# Tuning an antibody Fv against a RelE/StbE toxin

An arginine on a target helix sits in the middle of this site, where the starting antibody meets it with a salt bridge, a hydrogen bond and aromatic packing. The target is a RelE/StbE family mRNA interferase toxin from a type II toxin-antitoxin system of Alphaproteobacteria. All structures and binding outcomes here are computational predictions, not lab measurements.

Target sequence: MRLVWTAPALRDLRSAQVWIAADRPKAAATQVVRILESATGLVAFPDQGRVGRRPGTREMVVPRTPFVIAYRVSEDRIEVLRVMHGAQRWPDGL

Starting Fv: VH: QVQLQESGPGLVKPSETLSLTCTVSGGSISDHSWSWVRQPPGKGLEWIGYIEDSGLTLYNPSLKSRLTISVDMSKSQFSLTLSSATAADTAVYYCARLSFAGLSYSMDYWGQGTLVTVSS VL: DIVMTQSPLSLPVTPGEPASISCRSSQSLKNIFGNNALAWYLQKPGQSPQLLIYLASNRFSGVPDRFSGSGSGTDFTLKISRVEAEDVGVYYCMQDTLLTMTFGQGTRLEIK

Predicted starting complex, target first:
């Protein structure tokens, strides 16, 4: 099972790092690493996230961060669709 | 194809606010991130800052205290203001579109540039 | 604060011959995905900069294949296999490590 990052998810990750750095410059790299580690863990445990707000998706809270990973499990891969702030509404389109 | 055009006053007095607008045509302003870069006459390029499609901004630390970048989606424009202008702010100002790949930005389309002179 | 140092600063070249420009960073440009966050730009006389290379080695759309980028970490090279008159201008490397963007000081390529 392979982990794949969609283009929107990569942009979300960049924006999360910029947002964290504005408040806590020293913490920015650490929280991005937590997001990446949580996403990597989906390869071993694809069903650990809750059923997502959109059909066919799942969502996982990244521990010790305000971020949620939205993802989809397919036959041969896990697609990270978005990285969202926990209070953020699901964006239009994926 | 996307086109960018800078506009604003070519002459700014010291201590006043330098203000520029970039008009985006041939593409959607809401789908990309946008940057400002400047070049003092005869010198190299200096990154000023950018605004992401989310509205988040990141500024060059040397300019951050005087700098604002904003977007007006209804006019397909993004803007730069730099308060308390000095002669050191005399430069050609470029706007550029950011392209994102591999967790990195690059500037794939640039405006023509506009010279702003800060002089009494 | 990542410092980008280019060499040479001035590069006179005979048309048809190769050219090589070096860019060195004060810190590794390899990001957390393992990509080198380095781009090359050309500013032709009287024009705006234009993107040549992104992620150290990828040619931007429409850039001739005589341009190539290489390197990793802190040391990067732009090569022109056969210089043409239209290649005259100032070449800049730029880093993007997610918090700041920094340009090198530029390399002026001139025809002898």
């Amino acid at each position: 099972m392979r982990l794949v990052w969609t283009a929107p998810a990569l942009r979300d990750l960049r924006s999360a790092q910029v947002w964290i750095a504005a408040d806590r410059p020293k913490a920015a790299a650490t929280q991005v690493v937590r997001i990446l580690e949580s996403a990597t863990g989906l390869v071993a445990f694809p069903d650990q996230g809750r059923v997502g707000r959109r059909p066919g998706t799942r969502e996982m809270v990244v521990p010790r961060t305000p971020f949620v990973i939205a993802y989809r499990v397919s036959e041969d891969r896990i697609e990270v669709l978005r990285v969202m702030h926990g209070a953020q509404r699901w964006p239009d389109g994926l | 194809q996307v086109q960018l055009q800078e506009s604003g006053p070519g002459l700014v007095k010291p201590s006043e606010t330098l203000s520029l607008t970039c008009t985006v045509s041939g593409g959607s302003i809401s789908d990309h991130s946008w940057s400002w870069v400047r070049q003092p006459p005869g010198k190299g390029l200096e990154w000023i800052g950018y605004i992401e499609d989310s509205g988040l901004t990141l500024y060059n630390p040397s300019l951050k205290s005087r700098l604002t970048i904003s977007v007006d989606m209804s006019k397909s424009q993004f803007s730069l203001t730099l308060s308390s202008a000095t002669a050191a702010d005399t430069a050609v100002y470029y706007c550029a579109r950011l392209s994102f790949a591999g967790l990195s930005y690059s500037m794939d389309y640039w405006g023509q540039g506009t010279l702003v002179t800060v002089s009494s | 604060d990542i410092v980008m140092t280019q060499s040479p600063l001035s590069l006179p070249v005979t048309p048809g011959e190769p050219a090589s420009i070096s860019c060195r960073s004060s810190q590794s440009l390899k990001n957390i995905f393992g990509n080198n966050a380095l781009a090359w730009y050309l500013q032709k006389p009287g024009q705006s900069p234009q993107l040549l290379i992104y992620l150290a080695s990828n040619r931007f759309s429409g850039v001739p294949d005589r341009f190539s980028g290489s390197g990793s970490g802190t040391d990067f090279t732009l090569k022109i296999s056969r210089v043409e008159a239209e290649d005259v201008g100032v070449y800049y490397c730029m880093q993007d490590t997610l918090l700041t963007m920094t340009f090198g000081q530029g390399t002026r390529l001139e025809i002898k």

HC and LC mark the antibody's heavy and light chains, each numbered sequentially. Residues without either label belong to the target, including that central arginine, Arg14. Each mutant is built on the best design so far and compared with it.

## Heavy-chain packing in CDR-H2 and CDR-H3

HC Leu56Tyr ranks lower than the starting design. The leucine, in CDR-H2, packs against Ser15 and Trp19, while the mutant cannot be placed reliably on the target. A rigid aromatic ring may fit this surface less well than a smaller aliphatic group.

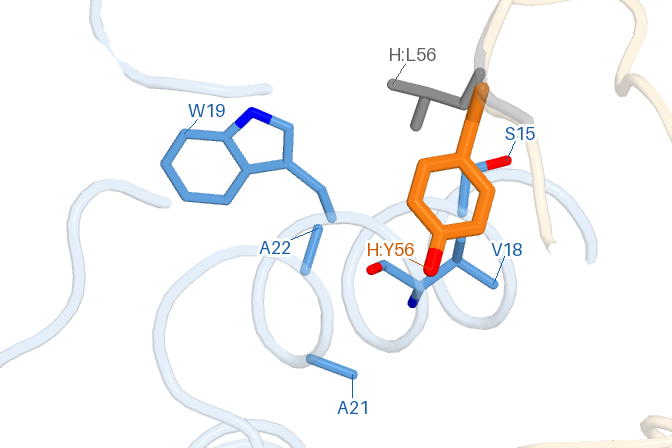
HC Leu56Tyr overlaid on the earlier pose near target Ser15, Val18 and Trp19, with the old side chain gray, the new one orange and target residues blue. Throughout, dashed lines are the polar contacts of just the one model drawn; some don't hold up in repeat predictions, and the text doesn't count them.

With HC Phe100Tyr, predicted binding is weaker. This CDR-H3 phenylalanine lies against Leu10, Arg11 and Arg14. Tyrosine adds only a hydroxyl, yet the pose becomes uncertain, suggesting little tolerance for extra size or polarity.

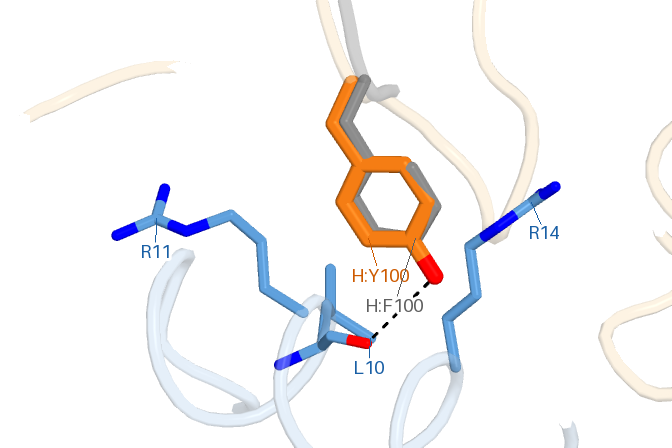
HC Phe100Tyr beside target Leu10, Arg11 and Arg14.

HC Phe100Asn also underperforms in silico, with no dependable pose. A small amide probably cannot replace the broad nonpolar face that the ring offers to the leucine and the arginine side chains.

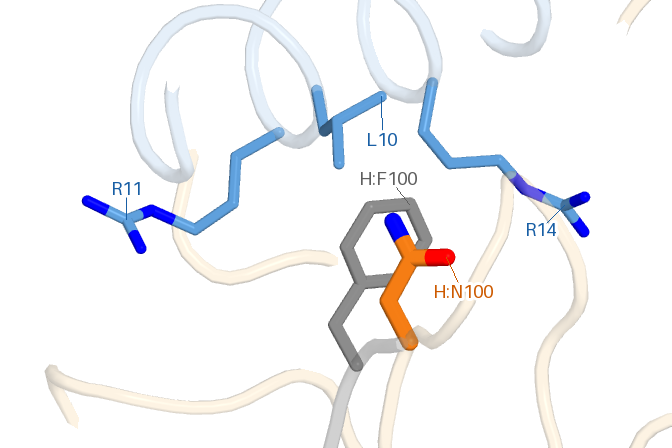
HC Phe100Asn with target Leu10, Arg11 and Arg14.

## CDR-L3 and the surroundings of Arg14

LC Asp96Phe is disfavored by the calculation. The aspartate, in CDR-L3, forms a salt bridge with Arg14, and the mutant's placement is unresolved. Rings can stack on arginine, but that is probably a poor substitute for the opposite charge here.

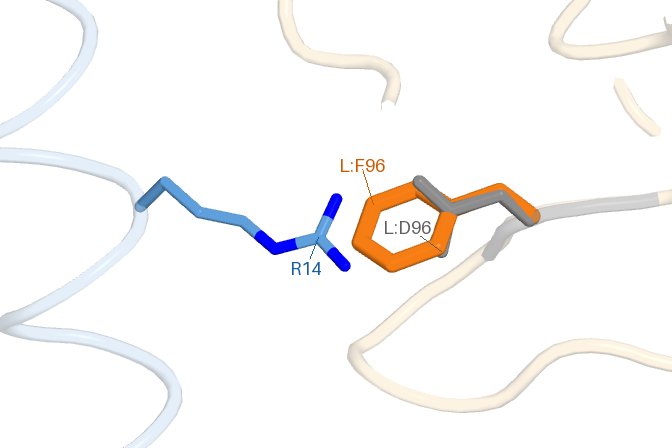
LC Asp96Phe overlaid on the earlier pose beside target Arg14.

LC Leu98Phe outperforms the starting design in silico and becomes the best design so far. The leucine rests against Gln17, whereas the phenylalanine makes no consistent contact with the target. The contacts therefore do not explain the gain, and an effect on loop shape is only a guess.

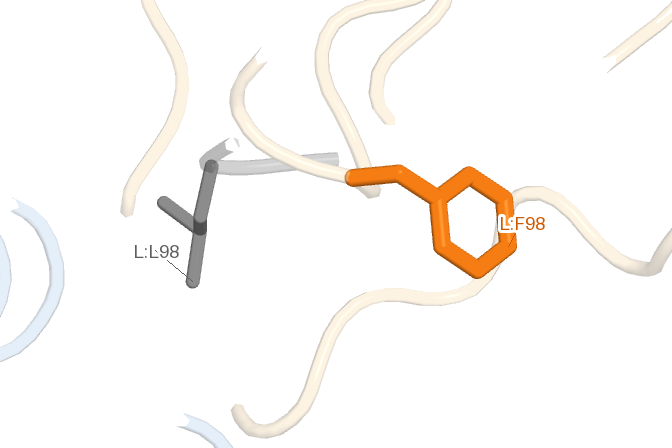
LC Leu98Phe, with the old binder overlaid on the new pose and no target residue close enough to draw.

LC Leu99Ile ranks far lower. Its position is next door in CDR-L3, where leucine packs against Arg14 and Gln17, and the mutant yields no trustworthy complex. The two side chains are isomers, so shape is the likely issue: isoleucine branches closer to the backbone.

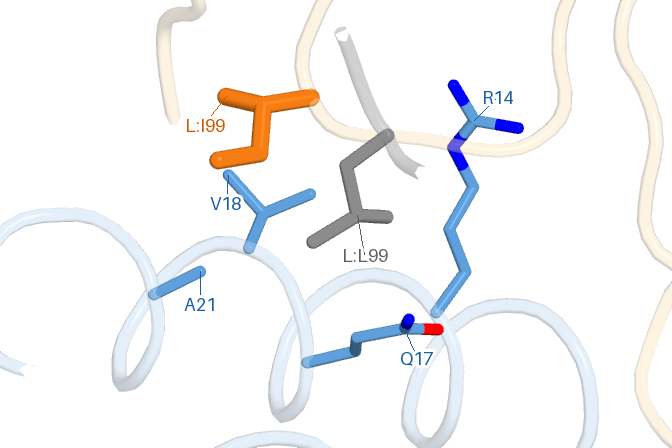
LC Leu99Ile near target Arg14, Gln17, Val18 and Ala21.

Predicted binding is much weaker with LC Asp96Tyr. The salt bridge partner for Arg14 is again removed, and again the pose is unclear. Both aromatic replacements are neutral and bulky, so lost charge, crowding or both could be responsible.

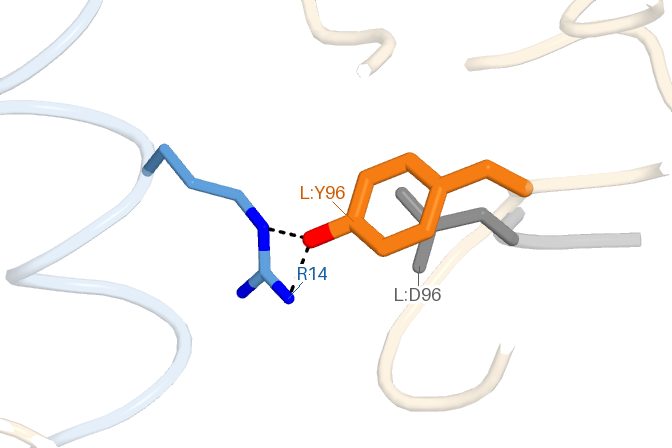
LC Asp96Tyr next to target Arg14.

HC Tyr105Arg is far inferior by the score. The CDR-H3 tyrosine packs against Arg14, and no reliable arrangement emerges once it is replaced. The change plausibly trades favorable ring packing for repulsion between positive charges.

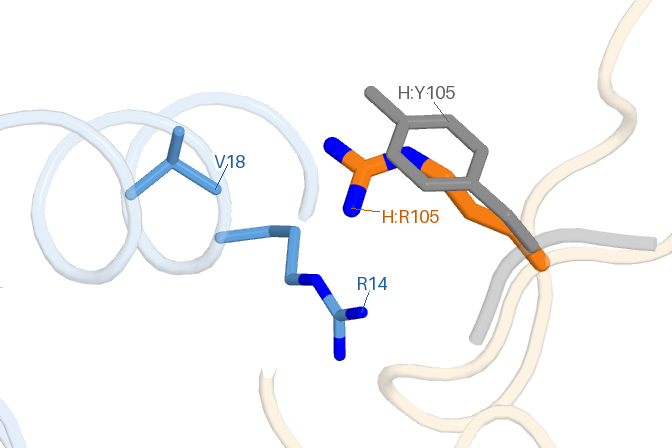
HC Tyr105Arg with target Arg14 and Val18.

## CDR-L1 and the hydrophobic patch

LC Ile32Leu is favored by the calculation and is carried forward alongside LC Leu98Phe. The isoleucine contacts Val32 and Leu36, while the leucine contacts Ala29 and Val32. The interaction stays nonpolar, so moving the branch point outward may simply fit this helical patch better.

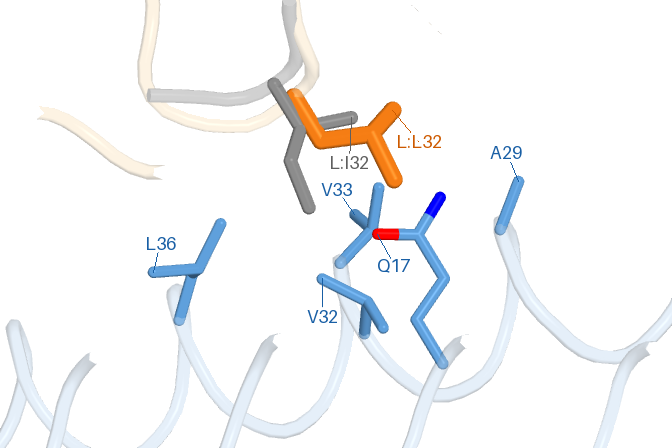
LC Ile32Leu among target Ala29, Val32, Val33 and Leu36.

## The heavy chain along the central helix

HC Tyr50Glu ranks lower. In CDR-H2, the tyrosine's hydrogen bond to Arg14 becomes a salt bridge, and HC Leu58 gains packing on Val18. However, HC Leu56 loses Trp19, and HC Leu103 loses its backbone hydrogen bond to Arg14. Since LC Asp96 already pairs with that arginine, another acid may add too little to repay these losses and the cost of shedding its water.

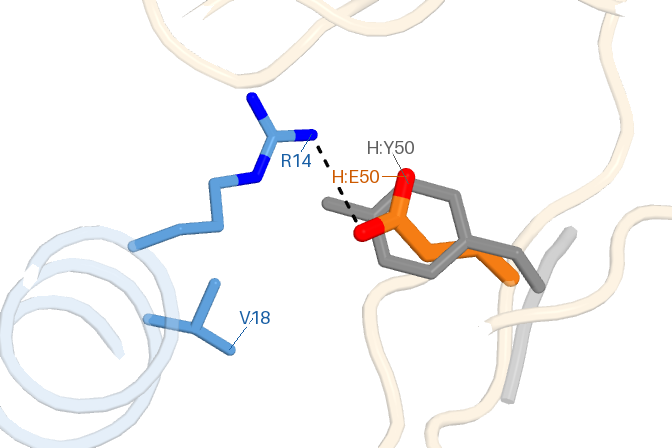
HC Tyr50Glu beside target Arg14 and Val18.

HC Phe100Glu underperforms by a wide margin in silico. Where the ring covers Leu10, Arg11 and Arg14, the glutamate keeps only Leu10 and forms no salt bridge. Nearby arginines might seem to invite an acid, but this position appears to need packing against them.

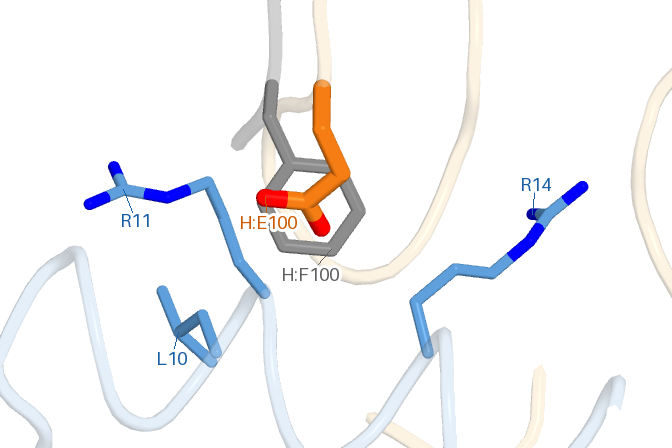
HC Phe100Glu with target Leu10, Arg11 and Arg14.

For HC Leu103Glu, predicted binding is weaker. This CDR-H3 leucine packs against Leu13 and Arg14 and hydrogen bonds to the latter through the backbone, whereas glutamate touches only Leu10. Elsewhere, LC Phe33 picks up Leu13, and LC Leu32 exchanges Ala29 for Leu36. A carboxylate is probably ill suited to this leucine-lined spot.

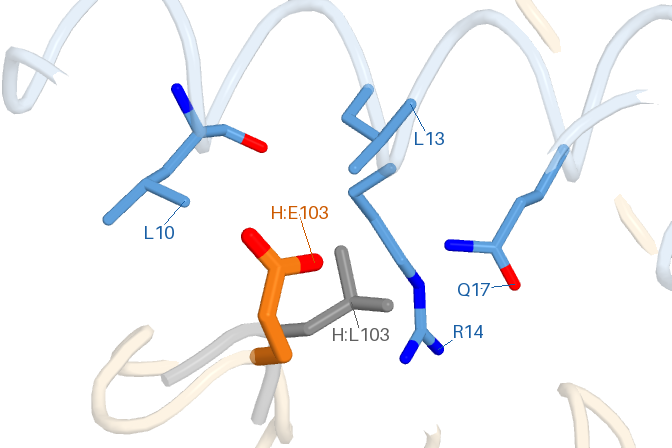
HC Leu103Glu near target Leu10, Leu13 and Arg14.

HC Leu56Phe is strongly disfavored by the calculation. The leucine now spans Ser15, Val18 and Trp19, but phenylalanine misses Trp19 and the pose shifts. HC Tyr105 gains Arg11, LC Phe33 gains Leu13 and LC Phe98 gains Val18, while HC Leu103 loses Leu13 and Arg14 and LC Leu32 loses Ala29. Taken with the tyrosine result, this suggests that a ring here disturbs how the whole antibody sits.

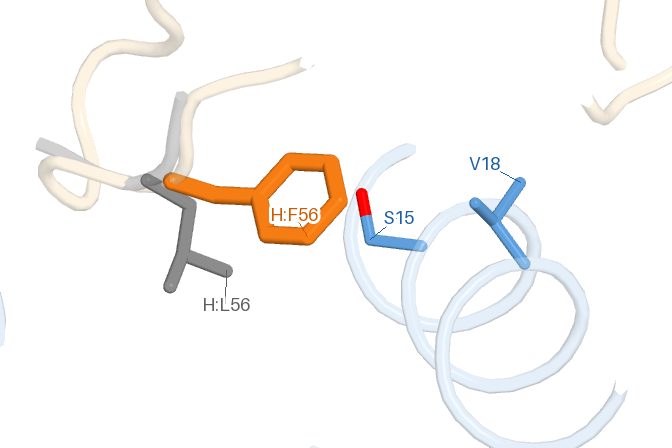
HC Leu56Phe by target Ser15 and Val18, with the old binder overlaid on the new pose.

## Contacts from CDR-L3, CDR-H1 and CDR-H3

LC Leu99Arg ranks much lower. The leucine by now nestles against Arg14, Gln17 and Val18, and the mutant has no well-defined pose. A long, positively charged side chain likely suits neither the valine nor the neighboring arginine.

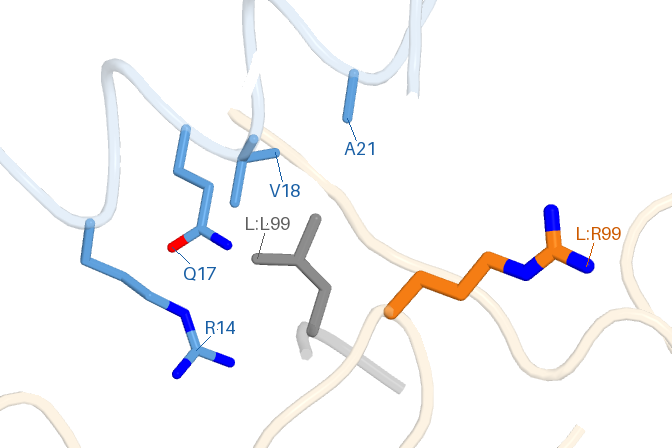
LC Leu99Arg overlaid on the earlier pose near target Arg14, Gln17 and Val18.

HC Asp31Tyr is superior by the score and joins the best design so far. Both the old and new CDR-H1 residues only graze Arg11. Elsewhere, HC Leu58 gains packing on Val18, and HC Leu103 loses its backbone hydrogen bond to Arg14. Those shifts also occur with the lower-ranking HC Tyr50Glu, so the contacts leave this gain unexplained.

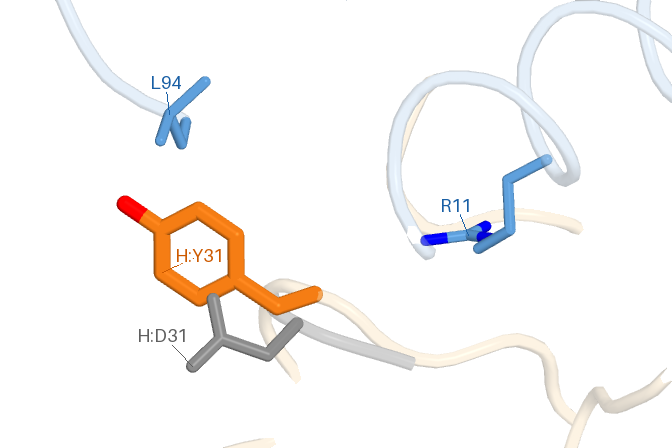
HC Asp31Tyr near target Arg11 and Leu94.

With LC Leu99Val, predicted binding is far weaker. Leucine reaches Arg14, Gln17 and Val18, but the shorter valine holds no lasting target contact. Together with the isoleucine and arginine mutants, this points to a need for leucine's particular reach and shape as well as its nonpolar character.

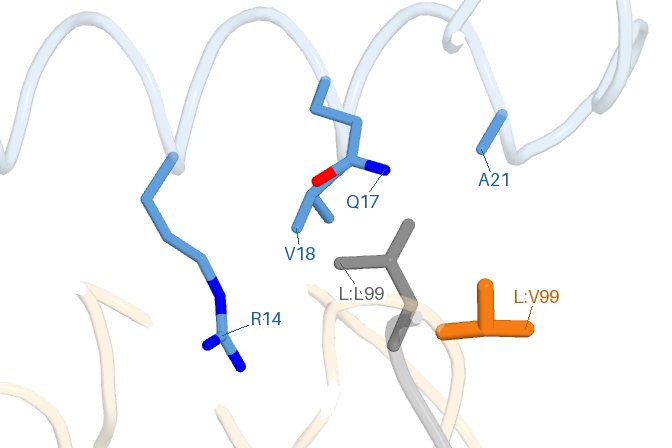
LC Leu99Val with target Arg14, Gln17 and Val18.

HC Phe100Trp is markedly inferior by the score. Tryptophan retains the packing on Leu10, Arg11 and Arg14 and adds a hydrogen bond to the Leu10 backbone, but HC Leu103 loses its packing on Arg14. The larger ring may crowd its own loop, though the contacts hardly account for so large a drop. Larger, smaller and charged replacements all trail phenylalanine, suggesting a close fit.

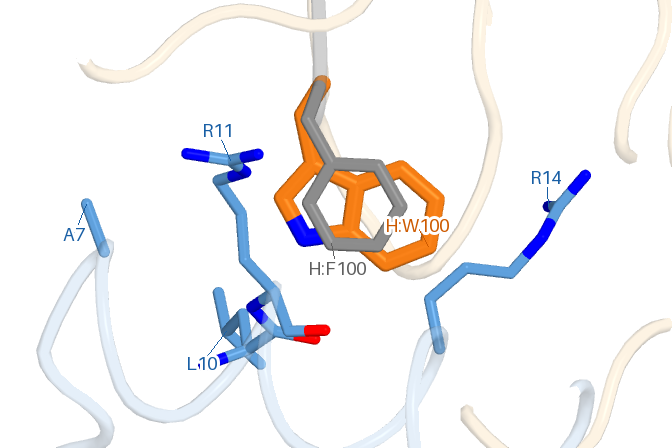
HC Phe100Trp beside target Ala7, Leu10, Arg11 and Arg14.

## The whole interface

The best design overall combines HC Asp31Tyr with LC Ile32Leu/Leu98Phe. It ranks far higher than the starting Fv, and its interface is predicted with confidence.

Final Fv: VH: QVQLQESGPGLVKPSETLSLTCTVSGGSISYHSWSWVRQPPGKGLEWIGYIEDSGLTLYNPSLKSRLTISVDMSKSQFSLTLSSATAADTAVYYCARLSFAGLSYSMDYWGQGTLVTVSS VL: DIVMTQSPLSLPVTPGEPASISCRSSQSLKNLFGNNALAWYLQKPGQSPQLLIYLASNRFSGVPDRFSGSGSGTDFTLKISRVEAEDVGVYYCMQDTFLTMTFGQGTRLEIK

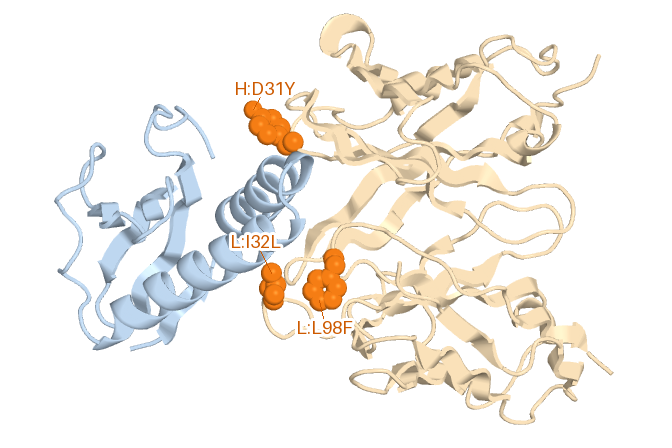
The final complex, with the target pale blue, the binder pale orange and the side chains that differ from the start as orange spheres.

The predictions favor surrounding Arg14 with mixed chemistry: an acid at LC Asp96, a hydrogen-bonding ring at HC Tyr50, and aromatic packing from HC Phe100 and HC Tyr105. Leucines are preferred at HC 56 against Ser15 and Val18, at HC 103 against Leu13 and Arg14, at LC 99 against Arg14, Gln17 and Val18, and at LC 32 against Ala29 and Val32. Aromatics are favored at HC 31 and LC 98, despite little direct contact.

Other parts of the modelled interface are untested by mutation. HC Ser33 and HC Asp53 engage Arg11, HC Glu52 hydrogen bonds to Ser15, HC Leu58 covers Val18, and LC Phe33 lies against Trp5, Leu10 and Leu36.

The calculations argue against extra positive charge beside Arg14, acids at HC 50, 100 or 103, rings at HC 56 or LC 96, and beta-branched residues at LC 99. Around the central helix, they favor preserving a close fit over adding a salt bridge or hydrogen bond at its expense.